# Design review: a nanobody against an Actinomycetes DUF4304 protein

The starting design is a nanobody whose CDR loops and adjoining framework sit against a largely helical face of the target, a DUF4304 domain-containing protein from Actinomycetes. All structures and binding outcomes here are computed predictions, not measurements.

Target: MTRRAPWRAPAWFARPAPRILFLRRLADCGIQIREVRVPFRRYRGGFAFAIRLDVADLPVQTITIVFSLACPESPHVYTDGPSDSPHRYSDGALCMWYPADPGERRWNRSDGAPALLGHIVAHLLREEWWRRTGEWPGCEVIHA

Starting design: EVQLVESGGGLVQAGGSLRLSCVASGITVSKAFLAWYRQPPGNERDWVATIYGTLILYADSVKGRFTVSRDNAKNTLYLQMNSLEPEDTATYYCWDYLNEIWGQGTLVTVSS

Numbering runs sequentially along each chain, without an antibody scheme. From CDR1, Phe33 lies over the target helix bearing Gly118, Val121, Ala122 and Leu125. In CDR2, Tyr52 reaches the target loop from Val55 to Asp57, while Leu55 and Leu57 cover hydrophobic surface. From CDR3, Tyr97 and Leu98 meet target Ala122 and Leu125, and Glu100 pairs with target Arg105 and Arg126. Framework residues Trp47, Asp60 and Trp102 extend the interface. Each round is compared with the reference, the best design up to that point.

## 1. L55R

With L55R in CDR2, predicted binding is far weaker. Leu55 rests on target Val121, whereas the arginine variant cannot be placed reliably. A likely reason is the cost of bringing a charge against nonpolar surface. The starting design remains the reference.

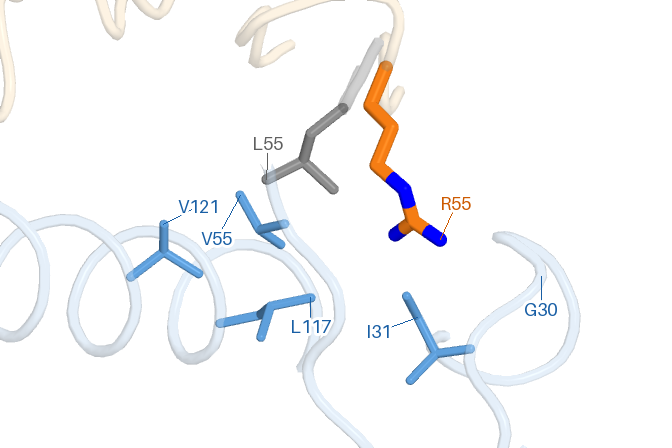
L55R is shown with the old side chain gray, the new one orange, and target residues including Ile31, Val55 and Val121 blue. Here and below, any dashes link polar atoms that lie close in one sampled model; the description keeps to bonds found in a majority of the models.

## 2. E100Y

E100Y in CDR3 ranks better and becomes the reference. Glu100 forms salt bridges with target Arg105 and Arg126 and a hydrogen bond to the Cys139 backbone. Tyrosine gives these up, lies against both arginines, keeps the contact with target Gly138 and hydrogen-bonds to Arg126. Arginine can pair well with aromatic rings, so packing combined with a hydrogen bond may suit this site better than an opposite charge.

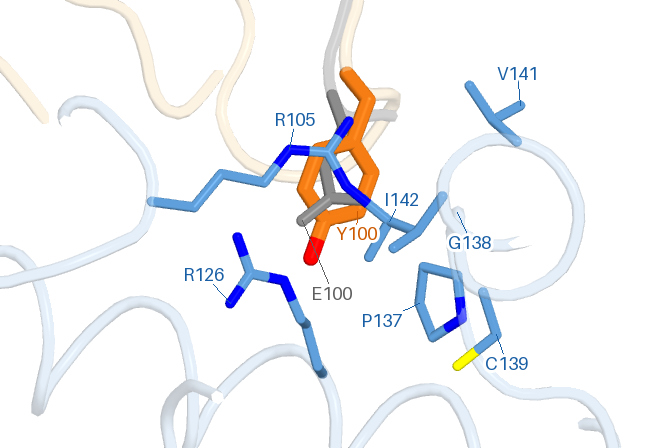
E100Y appears beside target Arg105, Arg126, Gly138 and Cys139.

## 3. F33W/Y52F

F33W/Y52F, spanning CDR1 and CDR2, brings a large predicted loss and is dropped. In the reference, Phe33 covers the target helix and Tyr52 hydrogen-bonds to target Asp57; the variant has no dependable pose. Tryptophan may crowd the helix, and phenylalanine lacks tyrosine's hydroxyl, but this round cannot separate the effects.

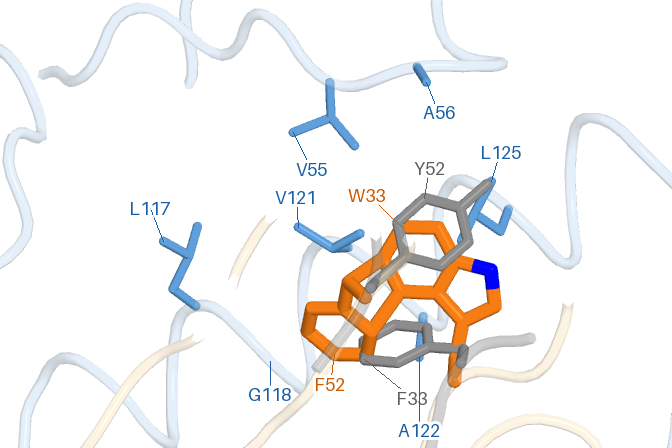
F33W/Y52F is drawn with target Val55, Ala56, Gly118, Val121 and Leu125.

## 4. F33L

F33L in CDR1 outperforms the reference in silico and is carried forward. Leucine keeps target Val121, Ala122 and Leu125 but no longer reaches Gly118. Elsewhere, binder Leu55 picks up target Val55 and binder Leu98 picks up target Ala122, while framework Tyr37 leaves target Glu104. A smaller hydrophobic side chain may let the neighboring loops settle more closely around the helix.

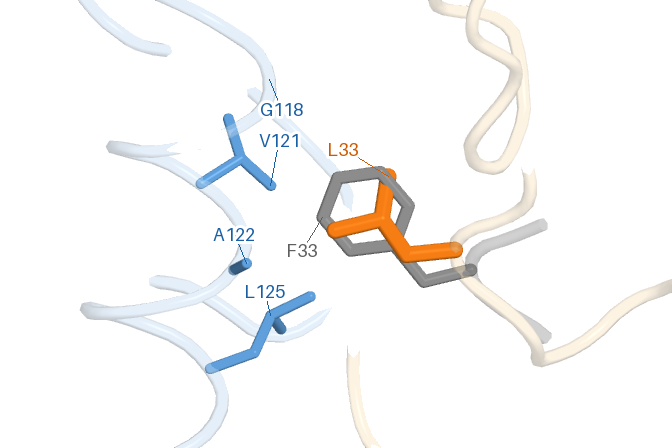
F33L faces target Gly118, Val121, Ala122 and Leu125.

## 5. T28D/L57I

T28D/L57I is expected to hurt, so the reference stands. Position 28 in CDR1 makes no lasting contact as either residue. In CDR2, Ile57 touches target Cys29, Pro114 and Leu117 just as leucine does, though binder Leu98 loses target Leu125. These small differences do not reveal which edit is responsible.

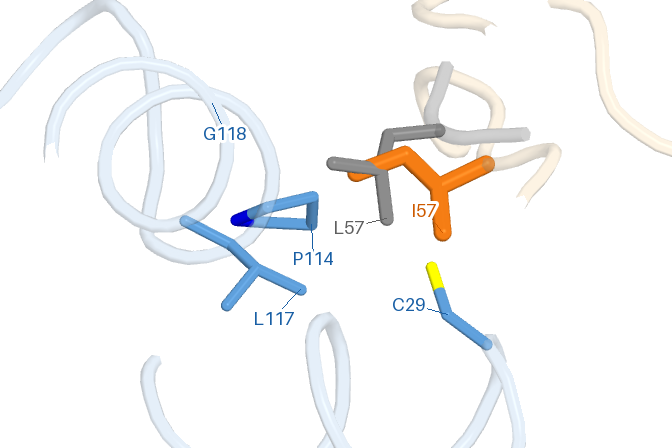
L57I is shown among target Cys29, Pro114, Leu117 and Gly118.

## 6. Y100P

Y100P in CDR3 ranks far worse and is set aside. Tyr100 lies against target Arg105, Arg126, Gly138 and Cys139, whereas proline merely grazes Arg105 and Gly138. The lost packing and lost hydrogen bond to Arg126 probably both matter, and proline may also constrain the loop's backbone.

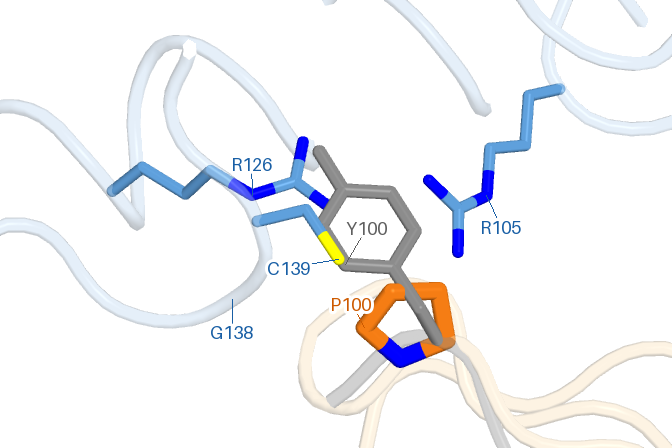
Y100P is drawn against target Arg105, Arg126, Gly138 and Cys139.

## 7. L98I

L98I in CDR3 leaves predicted binding about the same, and Leu98 stays. Isoleucine retains target Ala122 and Arg126 and exchanges Leu125 for Pro137, while binder Tyr37 regains target Glu104. The position appears to tolerate either aliphatic shape.

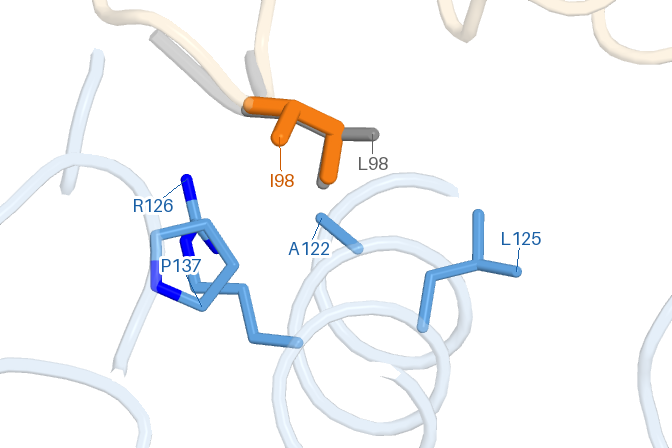
L98I sits near target Ala122, Leu125, Arg126 and Pro137.

## 8. Y100W

Y100W underperforms in silico and is not kept. Tryptophan covers the same target residues as Tyr100 but makes no hydrogen bond to Arg126, and binder Leu98 also loses its packing against that arginine. A larger ring apparently does not make up for the polar interaction.

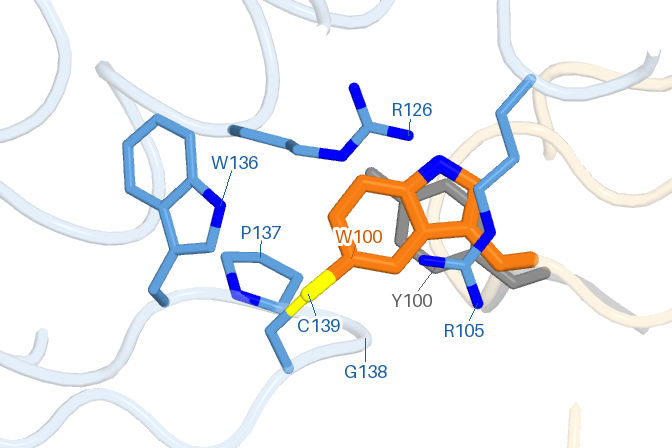
Y100W appears with target Arg105, Arg126 and Trp136 through Cys139.

## 9. L55M/L57I

With L55M/L57I in CDR2, predicted binding is stronger, and both edits enter the reference. Local contact actually thins: binder Met55 only brushes target Val55, where leucine sits more firmly, and Ile57 keeps target Cys29 but leaves Pro114 and Leu117. Binder Leu33, Asp60 and Tyr97 also lose packing on target Leu125, Arg25 and Ala122, respectively.

The new contacts come from the framework. Glu44 hydrogen-bonds to target Ser110, and Arg45 hydrogen-bonds to the target Arg106 backbone and forms a salt bridge with Asp111. This suggests that the nanobody shifts its seating. L57I also features in round 5, but neither edit is tested alone, so the gain belongs to the pair.

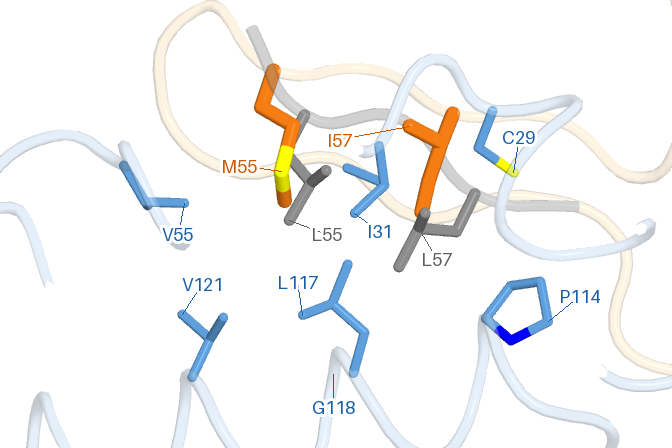
L55M/L57I is shown with target Cys29, Val55, Pro114, Leu117 and Val121.

## 10. Y97V/Y100F

Y97V/Y100F in CDR3 produces a large predicted loss, leaving the reference unchanged. Tyr97 lies along target Gly118 and His119 and hydrogen-bonds to the Ala115 backbone, while Tyr100 bonds to target Arg126. No trustworthy pose emerges for the variant. Valine's short reach and the removal of both hydroxyls are plausible causes, in unknown proportion.

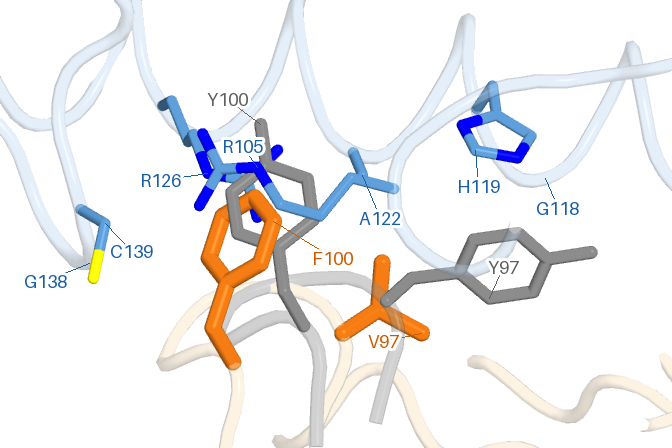
Y97V/Y100F is drawn beside target Arg105, Gly118, His119, Ala122 and Arg126.

## 11. Y52N/Y100I

Y52N/Y100I ranks far worse and is discarded. The edits remove the CDR2 ring that meets target Val55, Ala56 and Leu125 and the CDR3 ring that meets Arg105 and Arg126. The variant's placement is uncertain, so its contacts cannot show which loss matters more.

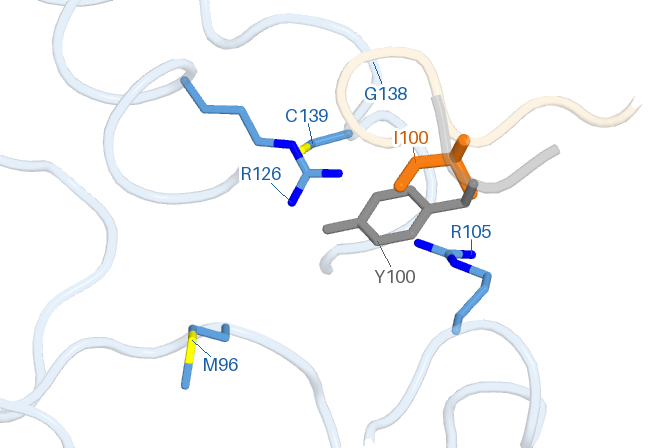
Y100I appears near target Met96, Arg105, Arg126 and Gly138.

## 12. Y52D

Y52D in CDR2 is expected to hurt greatly, and tyrosine stays. Tyr52 combines nonpolar packing with a hydrogen bond to target Asp57, whereas the aspartate variant finds no convincing pose. Aspartate is probably too short and polar to replace the ring, and Asp57 may repel it.

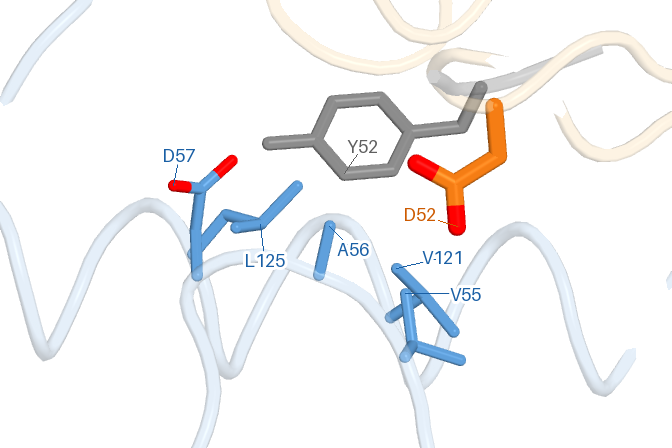
Y52D, laid onto the earlier design's pose, is shown with target Val55, Ala56, Asp57 and Leu125.

## 13. I57K

I57K in CDR2 makes predicted binding far weaker and is not adopted. Lysine keeps isoleucine's contact with target Cys29, hydrogen-bonds to its backbone and reaches Ile31. Binder Asp60 also trades its closeness to the like-charged target Asp28 for a salt bridge with Arg25. However, binder Glu44 and Tyr97 lose their hydrogen bonds to target Ser110 and Ala115. A charge on this hydrophobic patch may disturb the seating by more than the new contacts repay.

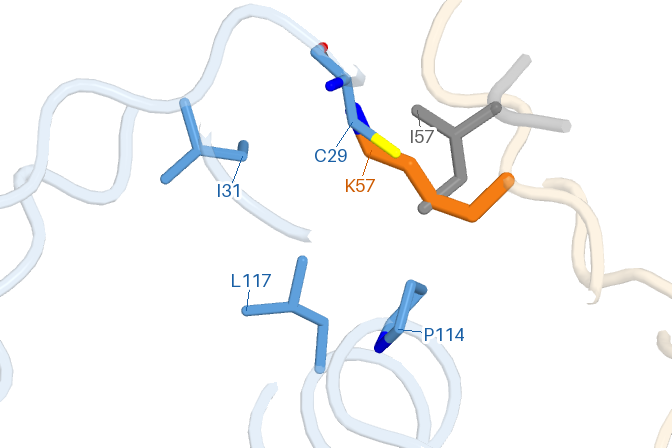
I57K is drawn among target Cys29, Ile31, Pro114 and Leu117.

## 14. I57T

I57T underperforms in silico by a wide margin, so Ile57 remains. Threonine still touches target Cys29, but binder Glu44 and Arg45 lose their links to target Ser110, Arg106 and Asp111. As with lysine, a polar residue here seems to unsettle contacts elsewhere.

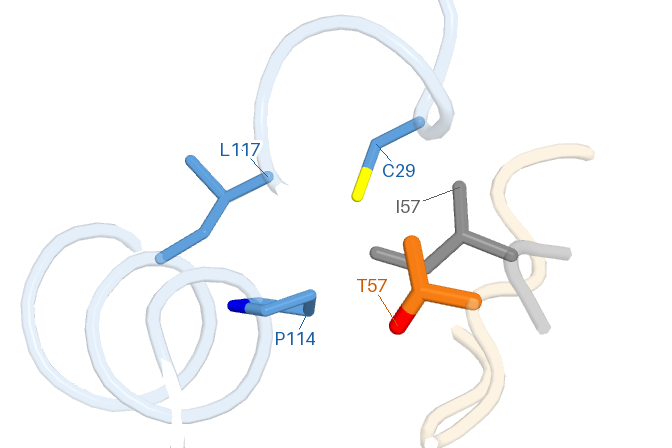
I57T sits beside target Cys29, Pro114 and Leu117.

## 15. Y100F

Y100F alone ranks far worse, and the reference holds. Phenylalanine still lies against target Arg105 and Arg126, but the hydrogen bond to Arg126 disappears. Since only the hydroxyl is removed, that bond is the likeliest explanation. Tryptophan's larger surface may cushion the same loss in round 8, although the reference there differs.

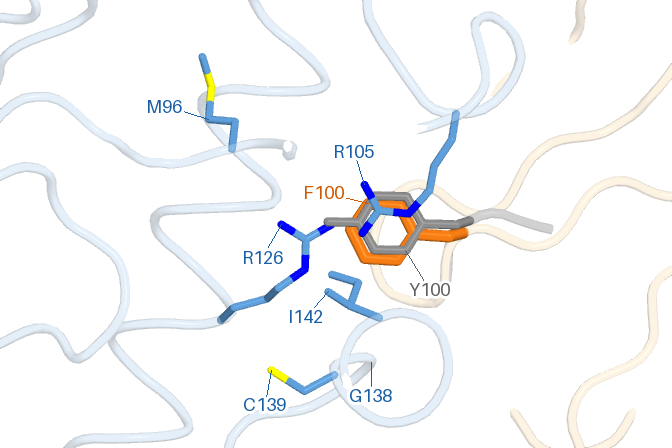
Y100F is shown with target Met96, Arg105, Arg126, Gly138 and Cys139.

## The final design and what the target wants

The best design is the reference from round 9, which carries F33L/L55M/L57I/E100Y. It ranks far better than the start, and its interface is predicted with confidence.

Final design: EVQLVESGGGLVQAGGSLRLSCVASGITVSKALLAWYRQPPGNERDWVATIYGTMIIYADSVKGRFTVSRDNAKNTLYLQMNSLEPEDTATYYCWDYLNYIWGQGTLVTVSS

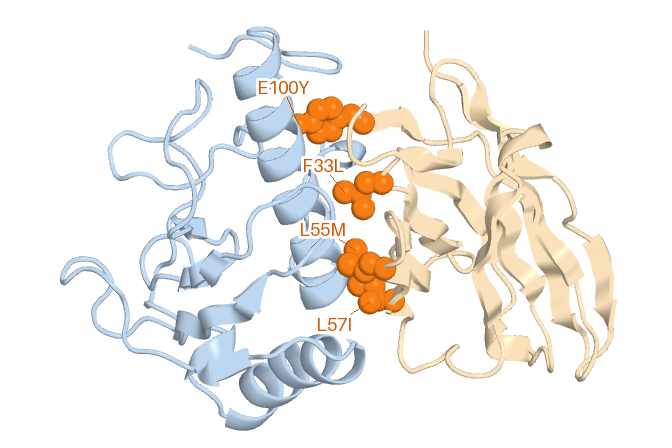
The whole final complex shows the target in pale blue and the binder in pale orange, with side chains that differ from the start as orange spheres.

The predictions favor tyrosines that both pack and hydrogen-bond. The clearest case is binder position 100, facing target Arg105 and Arg126, where glutamate, proline, tryptophan and phenylalanine all rank lower. Binder Tyr52 plays a similar role at the target loop around Asp57. So does Tyr97 along the helix, though it is edited only as part of a pair.

On the hydrophobic surface, the predictions favor medium-sized nonpolar side chains on the binder: leucine over phenylalanine at 33, leucine or isoleucine at 98, and methionine at 55 together with isoleucine at 57. They disfavor aspartate at 52, arginine at 55, and lysine or threonine at 57. They also appear to favor a seating in which framework Glu44 and Arg45 reach target Ser110 and Asp111, so a CDR2 edit is best judged across the whole interface.